Scientist: How does a small helical binder grip a surface where greasy side chains lie among charged ones? The target is bacillithiol system protein YtxJ from Cytophagales, possibly just one domain, and the binder is a 63-residue minibinder.

The target sequence is MSYPLNWKSLDTIEEFDRLVETSRDKPALIFKHRPSSPESTHALQTLEADWSISPENLDLYMVDVMKDKDVAEAVTDMAGVINEYPQVLLFADGVTMYDESREMISVKKIKLALKIINRTFKWMETRV

The starting binder is MKSFEEGLAEALEALRRPDLSPRERARAFVAGLYRALAGQPDVDPSEIDDALRRVEEEFERRR

Computed backbone of the complex, before any changes:
Amino acid sequence: MSYPLNWKSLDTIEEFDRLVETSRDKPALIFKHRPSSPESTHALQTLEADWSISPENLDLYMVDVMKDKDVAEAVTDMAGVINEYPQVLLFADGVTMYDESREMISVKKIKLALKIINRTFKWMETRV
Amino acid sequence: MKSFEEGLAEALEALRRPDLSPRERARAFVAGLYRALAGQPDVDPSEIDDALRRVEEEFERRR
Repeated sequence: MSYPLNWKSLDTIEEFDRLVETSRDKPALIFKHRPSSPESTHALQTLEADWSISPENLDLYMVDVMKDKDVAEAVTDMAGVINEYPQVLLFADGVTMYDESREMISVKKIKLALKIINRTFKWMETRV
Repeated sequence: MKSFEEGLAEALEALRRPDLSPRERARAFVAGLYRALAGQPDVDPSEIDDALRRVEEEFERRR
């Protein structure tokens, strides 16, 4: 069963700054999408078809890399990674914890990264 | 290509980096552990859960 995904548009730098702050409480995923790209659209469709992550565990955001180039660049500049599309970035605790691009994007990898983050982050909070 | 034990040891070393803030240590640990787990060609879900449980136990011992 596929979940209907509730992507929020990330349209401004201010919204991205707020995403980074909110990630201190709940992880956020950014999908950098180029709607005119068949590769990008296929990756999004595959991700949605395989999706099995509860919305209470992860907030979902989308950047249109052509419409909002400044936001797309700000995201990858903060993450210290190459600007690509399609690309996913996973933010937690105010920083980028995971990124993946193009055909390597998969729900299985995102779930693994999220599981590691959630286990580690809970511990770091109780210890530090 | 690193073994899982080598990857885990590197991830745990990140938690001891005196030049990093606690949040930077957590980020480095997550990245290292993810690479160690994802780099294993035959890792099944139960081995991932076991690895995470072992890390949790290691953390408890160091309190």

Colleague: It has to cover nonpolar groups while leaving charges paired or in water. Initially, binder helix 2 lies across the target's strand residues Val95, Met97 and Tyr98 and its helix from Leu112 to Met124. Binder helix 3 follows that same helix. Every structure and binding outcome here is computed, not measured.

Scientist: Would the binder's A26L variant be a stronger or a weaker candidate for binding the target?

Colleague: Much stronger, the prediction says. In helix 2, Ala26 touches target Met124, whereas leucine reaches target Asp93, Met97 and Phe121. The binder shifts, and its Arg27 gains a hydrogen bond to the target's Ala79 backbone. Leucine probably fills nonpolar space that alanine leaves empty. This design becomes the running best.

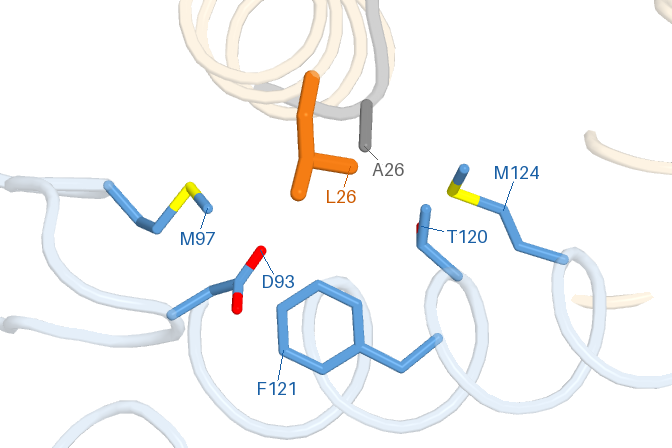
A26L near target Asp93, Met97, Phe121 and Met124, with the old side chain gray, the new one orange and target residues blue. Only one of the repeated predictions is pictured each time, with dashes for its possible hydrogen bonds; the discussion ignores those that don't recur across predictions.

Scientist: Does Y34E give better affinity than the running best has?

Colleague: No, far poorer predicted affinity. Tyr34, on helix 2, rests against target Tyr98, Leu112, Ala113 and Ile116. In a shifted pose, glutamate picks up target Met97 but lets go of Leu112 and Ile116. A charge is probably a poor substitute for a broad ring on this nonpolar patch.

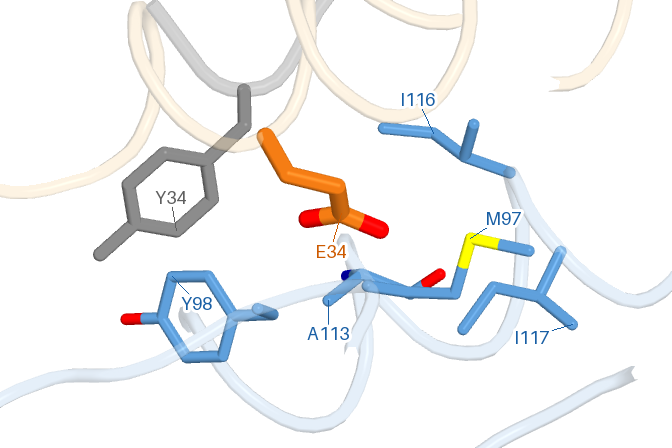
Y34E near target Met97, Tyr98, Ala113 and Ile116, with the old binder laid onto the new pose.

Scientist: Is R27A harmful or helpful to the complex?

Colleague: Neither; it is predicted to be roughly neutral. Arg27, on helix 2, hydrogen-bonds to the backbone of target Ala79 and Thr96, while alanine only grazes Val95, Thr96 and Met97. Those bonds may barely repay the cost of taking arginine out of water. The running best keeps Arg27.

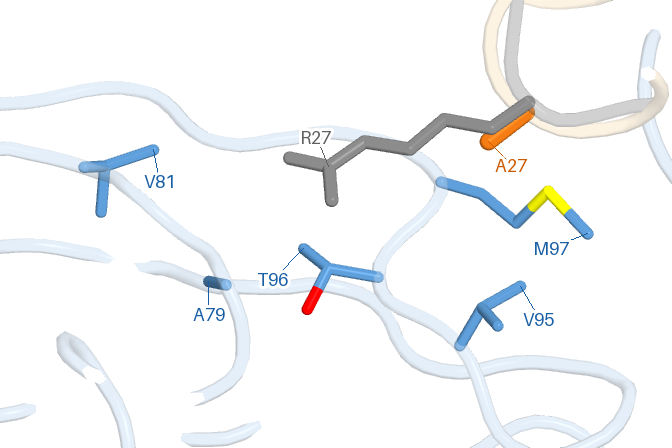
R27A beside target Ala79, Val95, Thr96 and Met97.

Scientist: Is binding enhanced by L52W?

Colleague: No, predicted binding is diminished. Leu52, on helix 3, lies against target Arg119 and Trp123. Tryptophan keeps these and adds Thr120, but binder Ile48 loses target Ile116 and Arg119, and the backbone of binder loop residue Val43 loses its hydrogen bond to target Lys115. The bulky ring may pry its neighbours away.

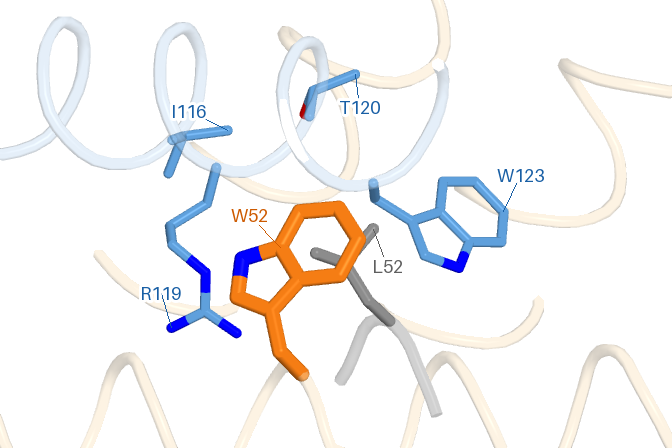
L52W with target Arg119, Thr120 and Trp123.

Scientist: In the computational model, does L26F tighten or loosen the complex?

Colleague: It loosens it greatly. Phenylalanine retains target Met97 and Phe121 and trades Asp93 for Thr120 and Met124. Farther off, binder Val43 parts from target Leu112 and Lys115, and binder Ile48 from target Ile116. Accommodating a rigid ring here seems to cost packing elsewhere.

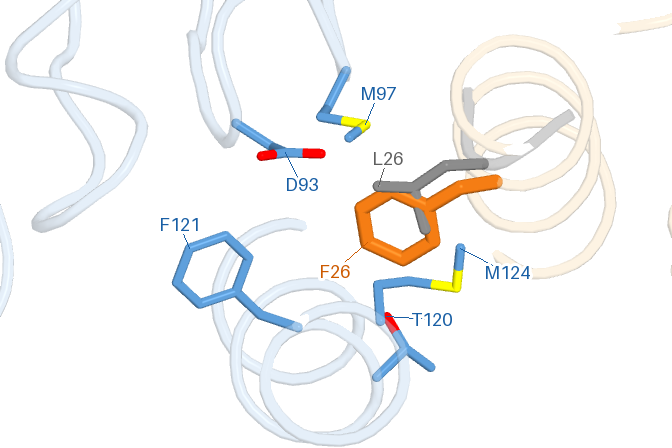
L26F among target Asp93, Met97, Thr120, Phe121 and Met124.

Scientist: Does V30I improve on the affinity of the running best?

Colleague: No, the expected affinity is poorer. Val30, on helix 2, sits against target Met97, but isoleucine meets Thr120 instead. The binder moves, and its Leu26 also loses Met97. Even one extra carbon may be too much for this spot.

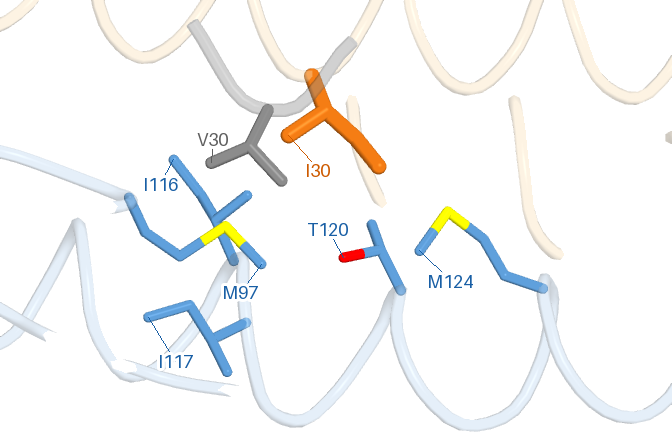
V30I near target Met97, Ile116, Ile117 and Thr120.

Scientist: Would L37N make a stronger or a weaker candidate?

Colleague: Far weaker, by the prediction. Leu37, on helix 2, covers target Leu112 and Ile116. With asparagine, the binder cannot be placed reliably, so there are no new contacts to read. A polar amide plausibly makes a poor partner for those hydrocarbon side chains.

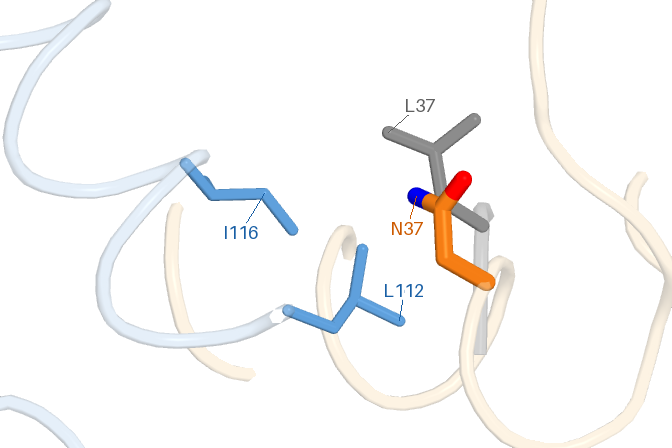
L37N beside target Leu112 and Ile116.

Scientist: Does V30Y help or harm the complex?

Colleague: It is predicted to be very harmful. Valine's contact with target Met97 gives way to a complex with no dependable arrangement. Crowding by the large ring would fit the isoleucine result, but that is an inference.

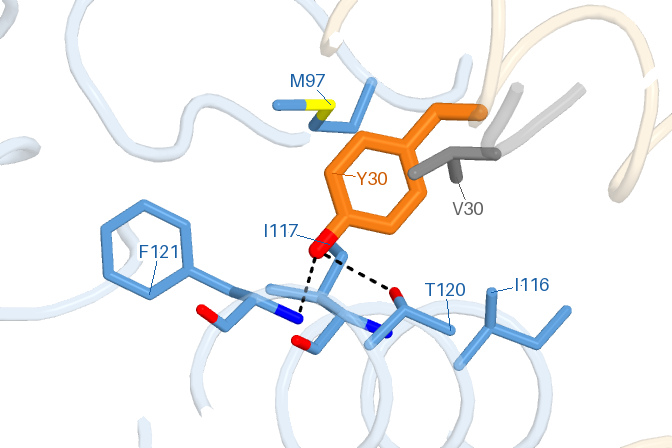
V30Y with target Met97, Ile117, Thr120 and Phe121.

Scientist: Does I48V enhance binding?

Colleague: No, computed binding is sharply diminished. Ile48, on helix 3, touches target Lys115, Ile116 and Arg119, while valine touches Leu112 and Ile116. The pose shifts, and binder Arg27 loses its bond to target Ala79. Lysine and arginine have greasy stems, and isoleucine's extra reach probably helps it nestle against them.

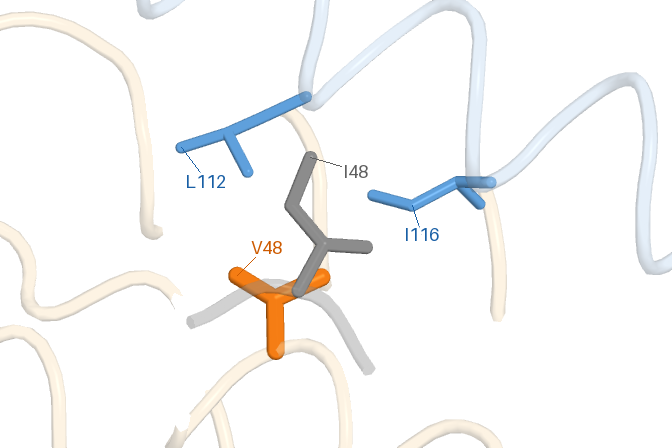
I48V near target Leu112 and Ile116, with the old binder superimposed on the new pose.

Scientist: Does L26Y tighten or loosen the modelled complex?

Colleague: It loosens it. Tyrosine keeps leucine's contact with target Met97, reaches Met124, and hydrogen-bonds to Thr120 and the backbone of Ile117 and Phe121. Yet binder Val43 again loses target Leu112 and Lys115. The new bonds may explain why this ring costs less than phenylalanine.

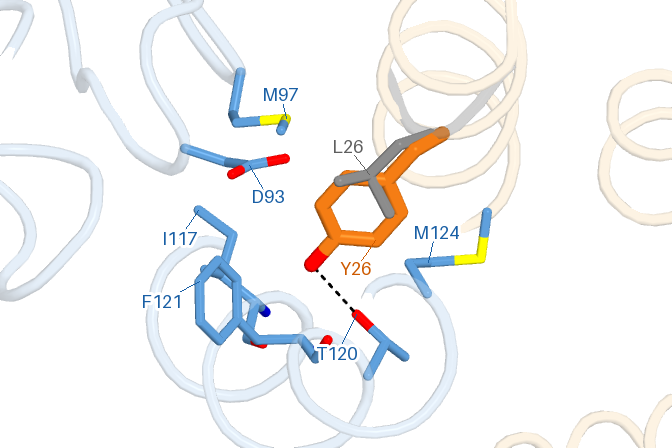
L26Y among target Met97, Ile117, Thr120, Phe121 and Met124.

Scientist: Would the F59L design be a stronger or a weaker candidate?

Colleague: Weaker, in the prediction. In the running best, Phe59 on helix 3 has no lasting contact with the target. Leucine gains target Trp123, but binder Val43 and Ile48 lose target Lys115, and binder Arg63 approaches the similarly charged target Arg127. Phenylalanine might support the binder's own shape, though the contacts don't establish that.

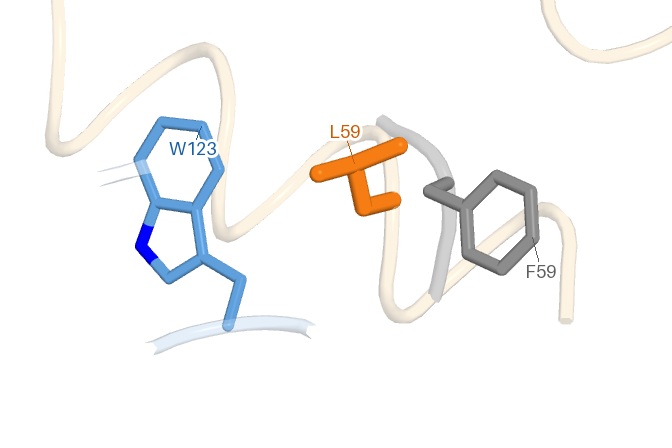
F59L beside target Trp123.

Scientist: Does L37Y give better affinity than the running best has?

Colleague: No, much poorer computed affinity. Tyrosine keeps leucine's contact with target Leu112 but not Ile116, and binder Glu56 loses its hydrogen bond to target Trp123. The hydroxyl may be awkward to accommodate on this greasy patch.

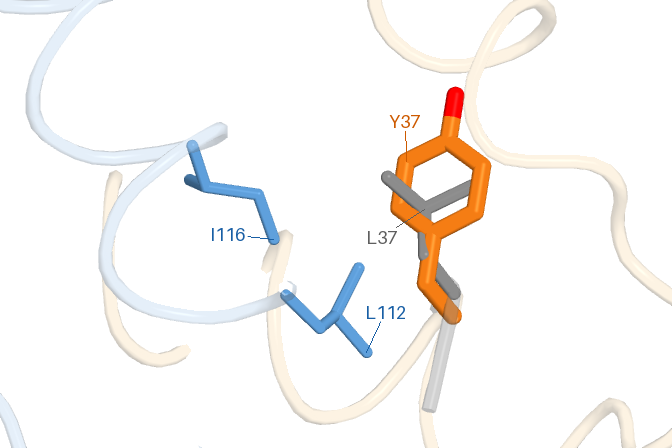
L37Y with target Leu112 and Ile116.

Scientist: Is Y34S harmful or helpful?

Colleague: Harmful, the model says. Serine still touches target Tyr98 and hydrogen-bonds to the Met97 backbone, but gives up the ring's contacts with Leu112, Ala113 and Ile116 as the binder shifts. As with glutamate, lost nonpolar coverage is the likely cost, though neutral serine fares less badly.

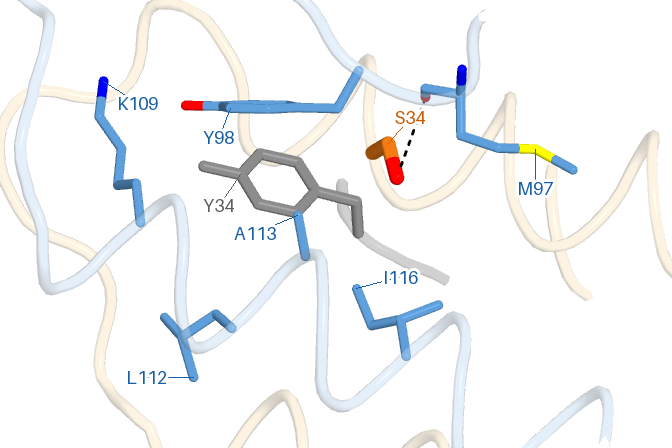
Y34S near target Met97, Tyr98, Leu112, Ala113 and Ile116.

Scientist: Is binding enhanced by L37I?

Colleague: No, predicted binding is essentially unaltered. The binder adopts a different pose, with isoleucine against target Tyr98 and Ala113 in place of Leu112 and Ile116. One nonpolar contact patch apparently substitutes for another, so an equal outcome need not mean an equal structure. The mutation is not carried forward.

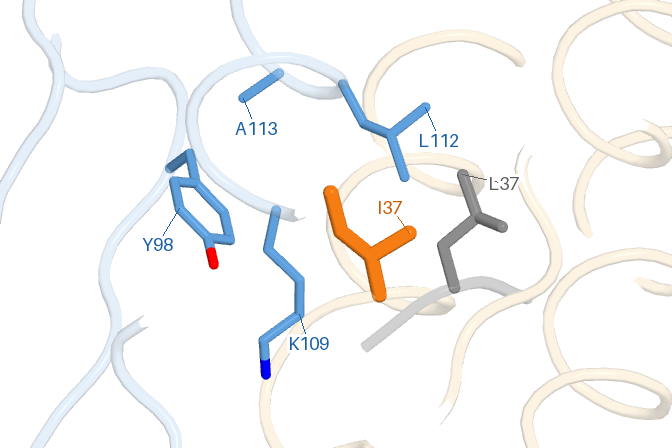
L37I near target Tyr98, Leu112 and Ala113, with the old binder laid onto the new pose.

Scientist: In the model, does L37W tighten or loosen the complex?

Colleague: It loosens it severely. Where leucine lies on target Leu112 and Ile116, tryptophan yields no trustworthy placement of the binder. Its double ring may be too large, but there are no contacts to confirm that.

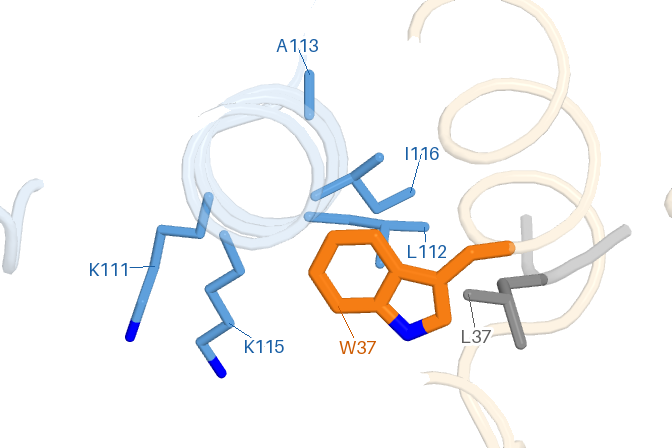
L37W near target Leu112, Lys115 and Ile116, with the variant laid onto the earlier design's pose.

Scientist: Would L37F be a stronger or a weaker candidate?

Colleague: Stronger, by the prediction. Phenylalanine touches target Leu112 and Ile116 just as leucine does, and binder Arg27 gains a salt bridge to target Asp99. The ring probably covers the patch more fully, without tyrosine's hydroxyl or tryptophan's bulk. L37F joins A26L in the running best.

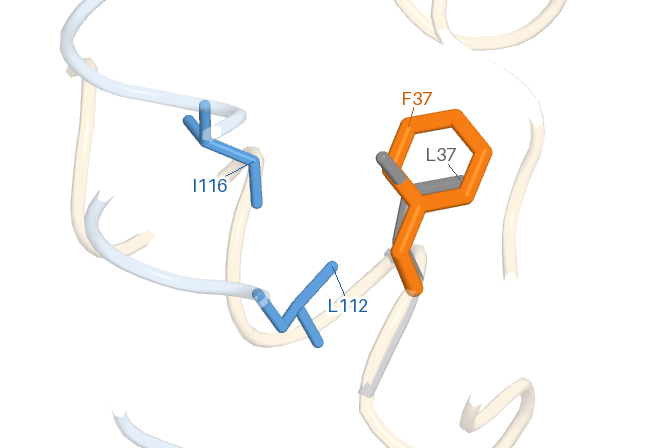
L37F beside target Leu112 and Ile116.

Scientist: Does L26V give better affinity than this running best has?

Colleague: No, far poorer predicted affinity. Leu26 here rests on target Met97 and Phe121, while the valine design finds no reliable position on the target. Valine is shorter and less comfortable in a helix, and either could matter. Leu26 stays.

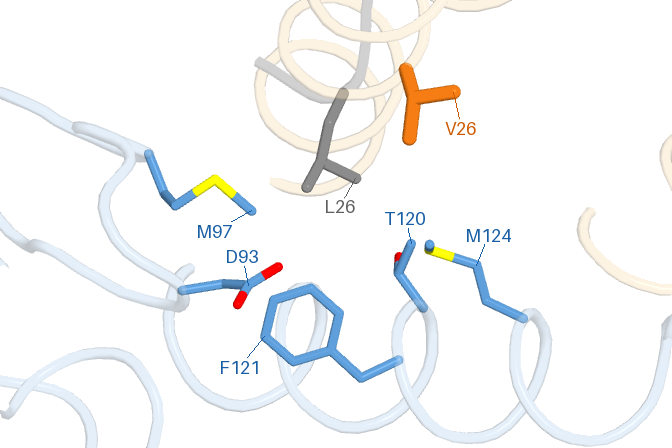
L26V near target Met97, Phe121 and Met124, with the variant superimposed on the earlier design's pose.

Scientist: Which design is best overall?

Colleague: A26L/L37F, which is predicted to bind far better than the starting design and has a confidently modelled interface.

Its sequence is MKSFEEGLAEALEALRRPDLSPRERLRAFVAGLYRAFAGQPDVDPSEIDDALRRVEEEFERRR

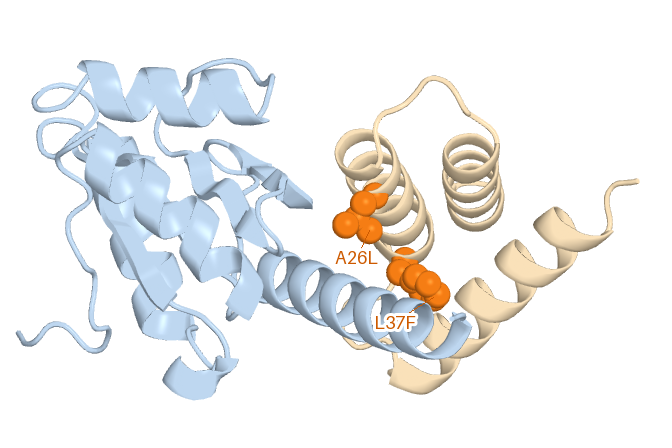
The whole final complex, with the target pale blue, the binder pale orange and the A26L/L37F side chains as orange spheres.

Scientist: So what does this target want from a binder?

Colleague: The predictions favor a closely fitted, largely nonpolar face on helix 2. That means leucine at 26 against target Met97 and Phe121, a small valine at 30 against Met97, tyrosine's ring at 34 spanning target Tyr98 and the neighbouring helix, and phenylalanine at 37 over target Leu112 and Ile116.

On helix 3, they favor keeping Ile48 and Leu52 along target Lys115, Ile116, Arg119 and Trp123, and retaining Phe59. Binder Asp49 and Glu56 pair with target Arg119 and Arg127, though no mutation tests their worth. Binder Arg27 seems dispensable, at least before L37F.

The predictions disfavor rings or short side chains at 26, extra bulk at 30 or 52, shortening at 48, glutamate or serine at 34, and polar or oversized groups at 37. A new local contact often comes with losses elsewhere, so the side chain to favor is one that fills its own space while leaving the rest of the binder seated.